# Mutating an antibody against an Smr domain

The target is an Smr domain-containing protein from an unclassified gammaproteobacterium, and the sequence here may cover just one domain of it. The site is mostly helical, with exposed hydrophobic side chains, several acidic residues and a short stretch of loop.

Target sequence: MTNLKLDLHGFRHHEVPLKVENFLYLNQENMPILIICGNSQKMINIVKDVLEGIDCTFEIGSGINYGCIIVRKI

Starting antibody Fv: VH: EVQLVQSGAEVKKPGESLKISCKGSGYTFTSYSIGWVRQMPGKGLEWMGIIIPYTSQTRYSPSFQGQVTISADKSISTAYLQWSSLKASDTAMYYCARANKRSLFGSRFEYWGQGTLVTVSS VL: QSVLTQPPSVSGAPGQRVTISCTGSSSNIGGSNDVHWYQQLPGTAPKLLIYGNNKRPSGVPDRFSGSKSGTSASLAITGLQSEDEADYYCQSVDLSSFSTVFGGGTKLTVL

Heavy-chain residues carry the prefix H:, light-chain residues carry L:, and target residues have no prefix. Numbering is sequential along each chain. Every structure and outcome here comes from computation, with nothing measured in a laboratory. Each design is built from and compared with the baseline, the best design so far, which at first is the starting antibody.

## H:I52Y

Q: H:I52, in CDR-H2, has no lasting contact with the target. What does a tyrosine do here?

A: It is predicted to impair binding, so the baseline stands. H:Y52 only grazes D49. Salt bridges appear from H:R59 to E21 and from H:R102 to E52, but the backbone hydrogen bond between H:R102 and G53 is lost. The ring may shift neighbouring loops at a cost the salt bridges do not repay.

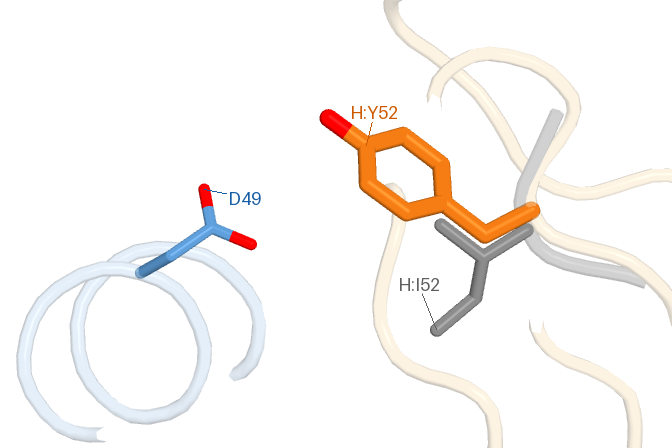
H:I52Y near D49, with the old side chain gray, the new one orange and the target blue. Here and below, any dashes link polar atoms that lie close in one sampled model; the discussion ignores those that don't recur across predictions.

## H:T55D

Q: H:T55, also in CDR-H2, brushes D49. How does aspartate fare in its place?

A: The mutation is predicted to be harmful and is dropped. H:D55 makes no consistent contact, plausibly because its negative charge is repelled by D49.

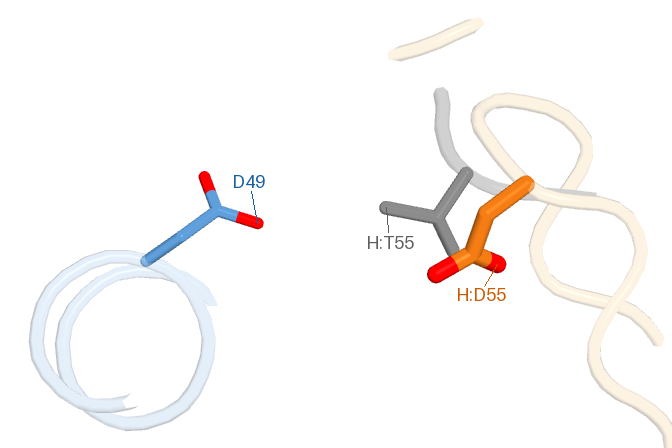
H:T55D with target residue D49.

## H:T58N

Q: H:T58 of CDR-H2 lies just within reach of L18. What follows from changing it to asparagine?

A: This is predicted to be harmless, but it brings no gain and is not kept. H:N58 is equally peripheral, which probably explains why either small polar residue serves.

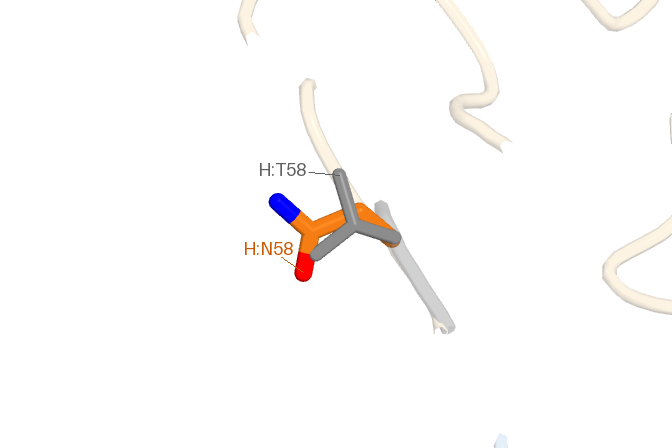
H:T58N, with no target residue near enough to show.

## L:F98N

Q: L:F98, in CDR-L3, rests against N22 and L26. What happens when it becomes asparagine?

A: The change is predicted to impair binding severely and is rejected. The antibody can no longer be placed reliably on the target, so its new contacts are unknown. A small amide probably cannot replace the broad nonpolar face that covers L26.

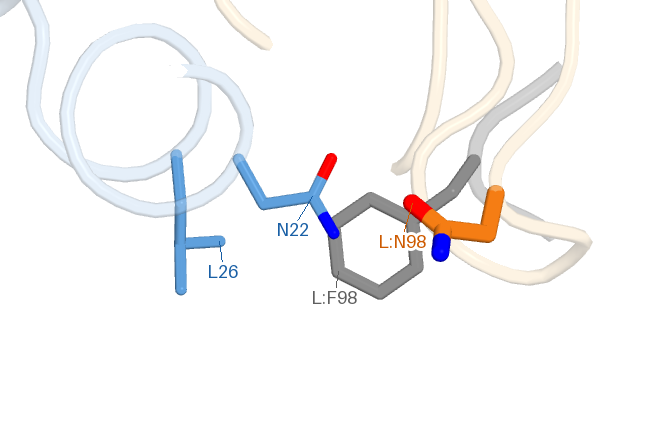
L:F98N with target residues N22 and L26.

## H:R102E

Q: H:R102, in CDR-H3, forms a salt bridge with D49 and hydrogen-bonds to its backbone. It also lies against G53, where the backbones share a hydrogen bond. What does reversing its charge do?

A: Glutamate is predicted to be very harmful, and arginine stays. No dependable bound arrangement emerges. The likely cause is that attraction to D49 turns into repulsion, with the acidic E52 also nearby.

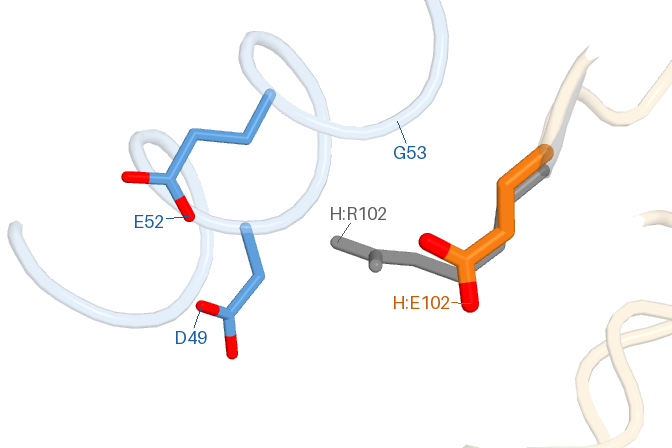
H:R102E with target residues D49, E52 and G53.

## H:K101M

Q: H:K101 of CDR-H3 leans on I54. How does methionine, similar in shape but uncharged, compare?

A: It is predicted to impair binding and is set aside. H:M101 still meets I54, but H:S103 leaves I54 and hydrogen-bonds to E21. Lysine's charge may matter near this acidic surface, or it may help position the loop.

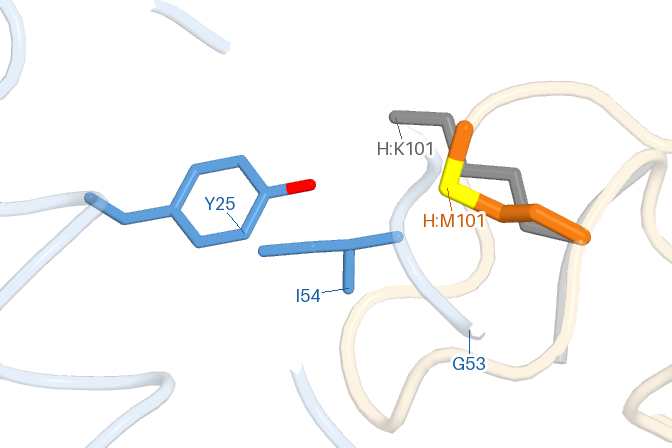
H:K101M with target residues Y25, G53 and I54.

## H:R59T + H:S103T + L:S32L

Q: H:R59 in CDR-H2 hydrogen-bonds to N22, and H:S103 in CDR-H3 sits against I54. L:S32 in CDR-L1 touches Q28 and hydrogen-bonds to E29 through both backbone and side chain. What comes of changing them together?

A: The combination is predicted to be very harmful, and none of it is kept. H:T59 merely skims L18, H:T103 stays on I54, and L:L32 contacts Q28 and E29 without hydrogen bonds. H:L104 gains packing against P17, as does H:F105 against L18 and N22, while L:F98 loses L26. The added packing seems a poor trade for the lost hydrogen bonds, though no single mutation can be blamed.

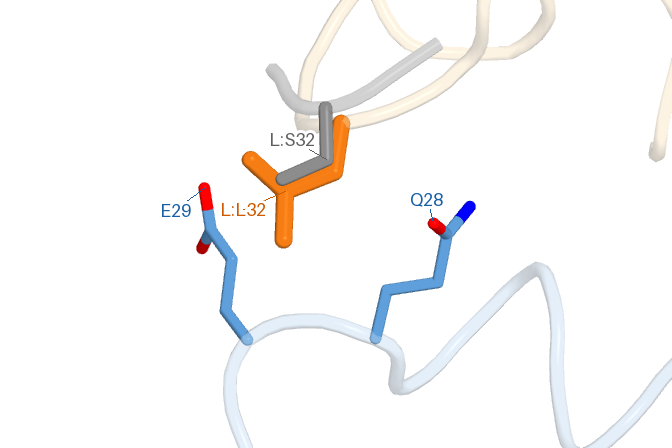
L:S32L with target residues Q28 and E29.

## H:F105I

Q: H:F105, in CDR-H3, lies against E21 and Y25, and its backbone hydrogen-bonds to E21. What if isoleucine replaces it?

A: Predicted binding is about the same, and the baseline is unchanged. H:I105 reproduces the contacts, suggesting that this position does not need an aromatic ring.

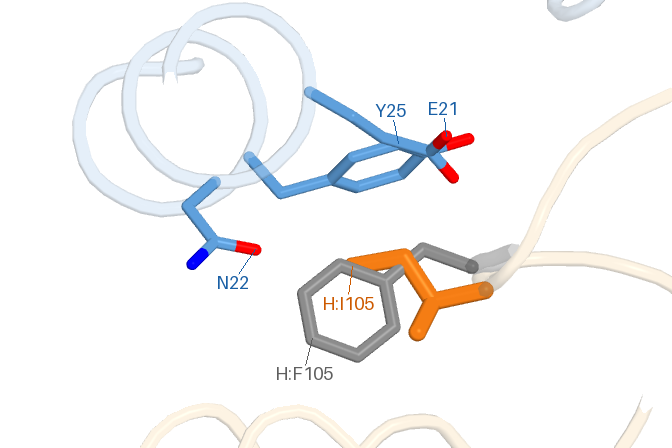
H:F105I with target residues E21, N22 and Y25.

## H:S103E

Q: H:S103 nestles against I54. What is the effect of glutamate at this point in CDR-H3?

A: It is predicted to impair binding greatly, so serine remains. The modelled complex is too uncertain to show contacts. A longer, negative side chain may crowd the space beside I54 and repel E21.

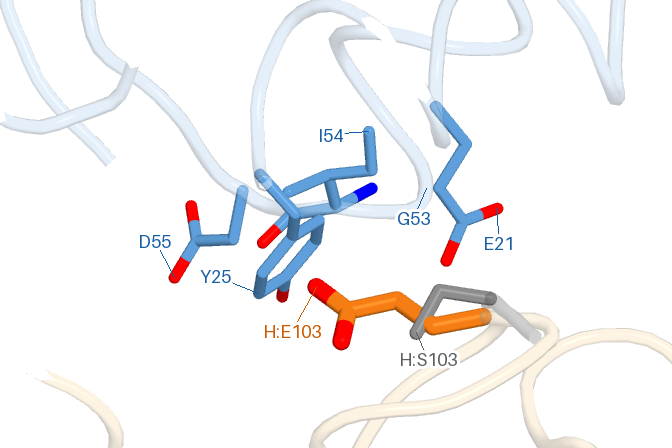
H:S103E overlaid on the baseline pose, with target residues E21, Y25, G53, I54 and D55.

## H:K101I + H:L104V + L:L95M

Q: In CDR-H3, H:K101 contacts I54, while H:L104 contacts L18 and hydrogen-bonds through its backbone to E21. L:L95 in CDR-L3 covers Y25 and L26. How do these hydrophobic replacements fare?

A: Together they are predicted to be very harmful and are discarded. No trustworthy placement is found. Losing a charge, branching close to the CDR-H3 backbone or altering the fit over L26 could each contribute, but this design cannot separate them.

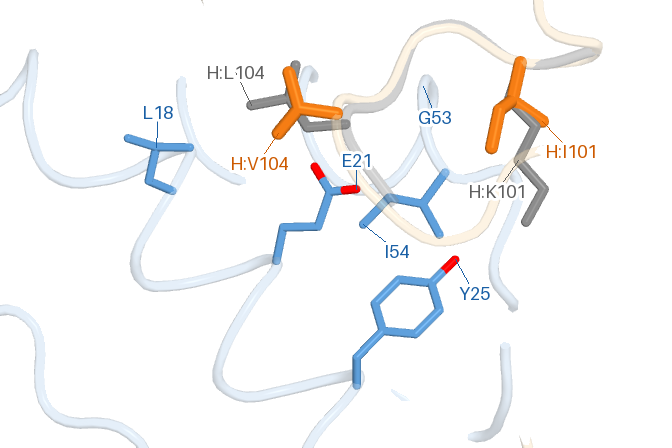
H:K101I + H:L104V overlaid on the baseline pose, with target residues L18, E21, Y25, G53 and I54.

## H:G106K

Q: H:G106 in CDR-H3 makes only glancing contact with Y25. What does a lysine side chain bring?

A: Lysine is predicted to impair binding and is not adopted. It does pack against Y25, but H:F105 loses its backbone hydrogen bond to E21, and H:S103 trades contact with I54 for a hydrogen bond to E21. Glycine may allow a loop shape that lysine disturbs.

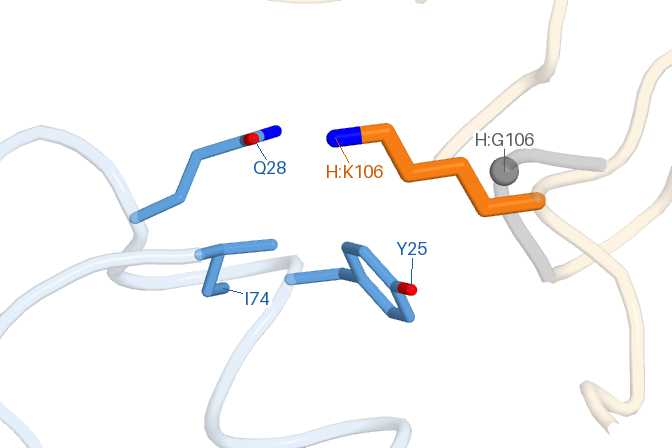
H:G106K with target residues Y25, Q28 and I74.

## H:F105L

Q: H:F105 touches E21 and Y25 and offers E21 a backbone hydrogen bond. How does leucine behave here?

A: Leucine is predicted to improve binding, and this design becomes the baseline. H:L105 keeps the bond to E21 and the packing against Y25. It no longer packs against E21, but its backbone now hydrogen-bonds to Y25. Since isoleucine makes little difference, shape seems to matter more than size: leucine branches farther from the backbone and may let the loop settle closer to Y25.

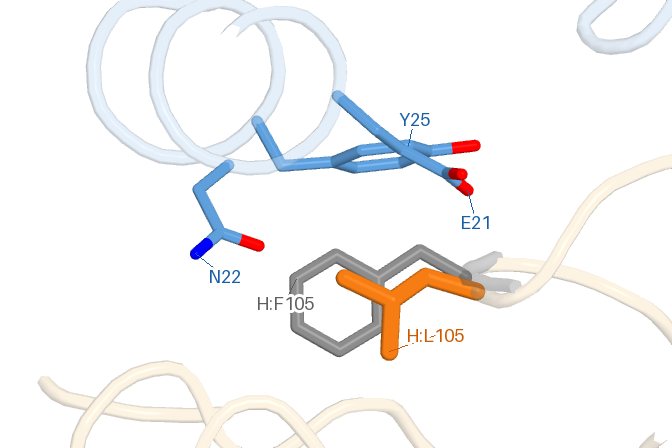
H:F105L with target residues E21, N22 and Y25.

## L:G31D

Q: L:G31, in CDR-L1, lightly brushes Q28 and E29. What happens with aspartate there?

A: The mutation is predicted to be harmful, so glycine is retained. L:D31 sits close to E29, and L:N33 loses its hydrogen bond to Q28. Repulsion between the acids probably nudges the loop out of place.

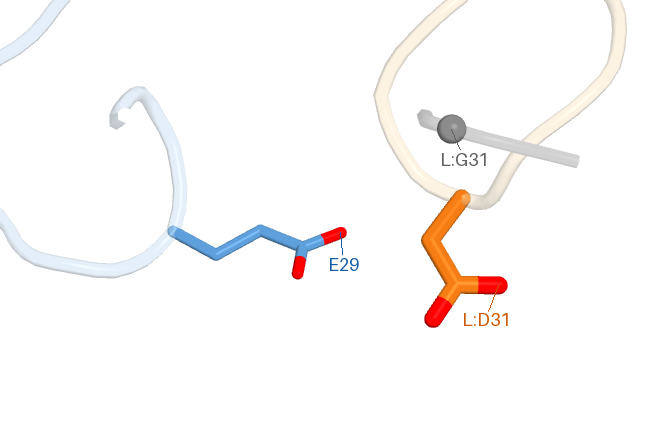
L:G31D near target residue E29, with the old binder overlaid on the new pose.

## H:I52N + H:Q57Y + H:S107A

Q: H:Q57 in CDR-H2 rests on P17, whereas neither H:I52 nor CDR-H3's H:S107 consistently reaches the target. What is the joint effect of these mutations?

A: They are predicted to be helpful, and all three join H:F105L in the baseline. H:Y57 lies against H14 and P17 and hydrogen-bonds to the backbone of H14, while H:N52 and H:A107 form no lasting contacts. Nearby, H:Y54 now meets D49, and H:R59 adds packing against L18 and a salt bridge with E21. The new tyrosine's ring and hydroxyl offer a plausible explanation, but it is never tested alone, and its companions may help indirectly.

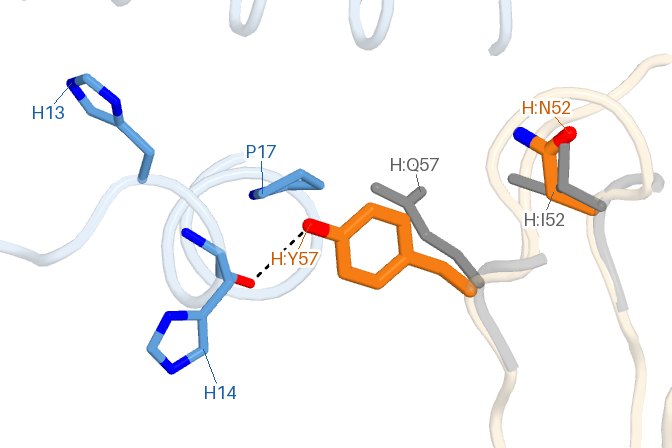
H:Q57Y + H:I52N with target residues H13, H14 and P17.

## H:L105F + L:S32D + L:F98H

Q: In this baseline, H:L105 contacts E21 and Y25, with a backbone hydrogen bond to Y25. L:S32 touches Q28 and hydrogen-bonds to E29, and L:F98 covers N22 and L26. What does replacing all three do?

A: It is predicted to impair binding sharply, and the baseline holds. The complex has no reliable geometry from which to read contacts. The design undoes an earlier gain, puts an acid beside E29 and offers L26 a more polar ring. Each could hurt, but their shares are unknown.

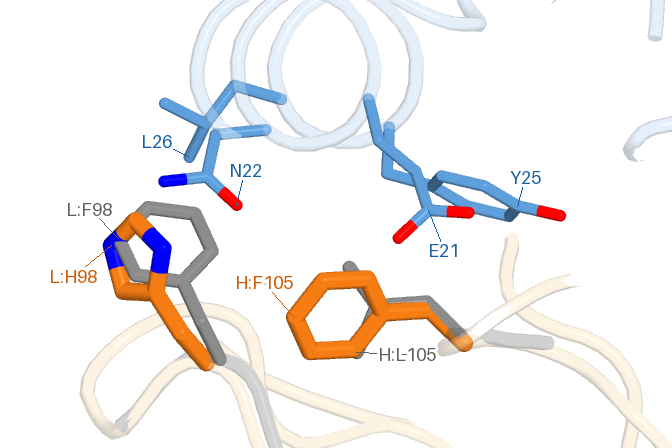
H:L105F + L:F98H overlaid on the baseline pose, with target residues E21, N22, Y25 and L26.

## H:Y54G

Q: H:Y54 of CDR-H2 lies against D49. What results from removing its side chain?

A: Glycine is predicted to improve binding and enters the baseline. H:G54 has no regular target contact, while H:K101 gains a hydrogen bond to Y25. The local contacts do not explain the gain. Removing the ring may relieve crowding near D49 or let the loops seat differently.

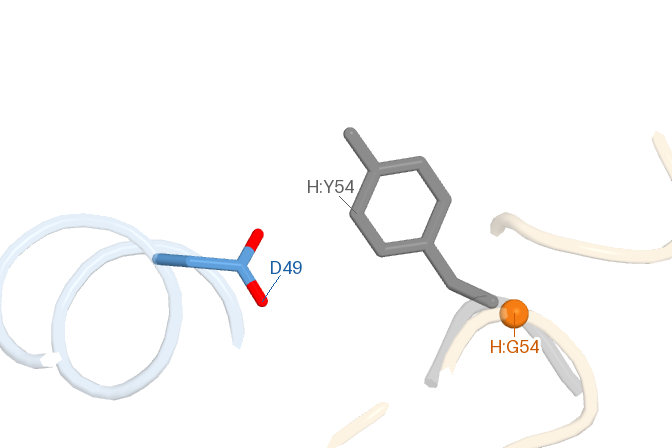
H:Y54G with target residue D49.

## The resulting antibody

The best design overall is H:I52N + H:Y54G + H:Q57Y + H:F105L + H:S107A, with the light chain unchanged. It is predicted to bind far better than the starting antibody, and its interface is modelled with confidence.

Final sequence: VH: EVQLVQSGAEVKKPGESLKISCKGSGYTFTSYSIGWVRQMPGKGLEWMGIINPGTSYTRYSPSFQGQVTISADKSISTAYLQWSSLKASDTAMYYCARANKRSLLGARFEYWGQGTLVTVSS VL: QSVLTQPPSVSGAPGQRVTISCTGSSSNIGGSNDVHWYQQLPGTAPKLLIYGNNKRPSGVPDRFSGSKSGTSASLAITGLQSEDEADYYCQSVDLSSFSTVFGGGTKLTVL

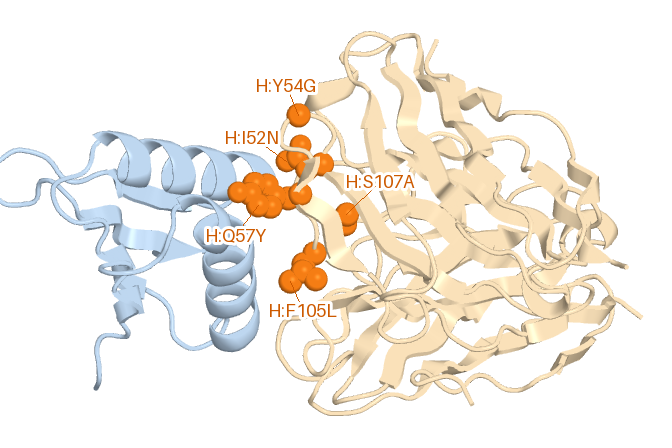
The whole final complex, with the target pale blue, the binder pale orange and the side chains that differ from the start as orange spheres.

## What this target wants from a binder

The predictions favor positive side chains facing the acidic helices: H:R102 at D49 and E52, and H:R59 at E21, where it also reaches L18 and N22. H:K101, which ends up hydrogen-bonded to Y25, is preferred over methionine.

They also favor well-fitted nonpolar surfaces, with H:L105 on Y25, L:L95 on Y25 and L26, and L:F98 on N22 and L26. In CDR-H2 they favor glycine at H:54 and, as part of a combination, H:Y57 against H14 and P17.

Much of the modelled hydrogen bonding comes from the CDR-H3 backbone, linking H:S103 to G53, H:L104 to E21 and H:L105 to Y25. Keeping H:S103 and H:G106 small appears to support this. At the target's loop, the neutral polar L:S32 and L:N33 hydrogen-bond to E29 and Q28, respectively.

The predictions disfavor new acids near D49, E21 or E29, a small polar residue in place of L:F98, and added bulk that gains contact at the expense of existing hydrogen bonds.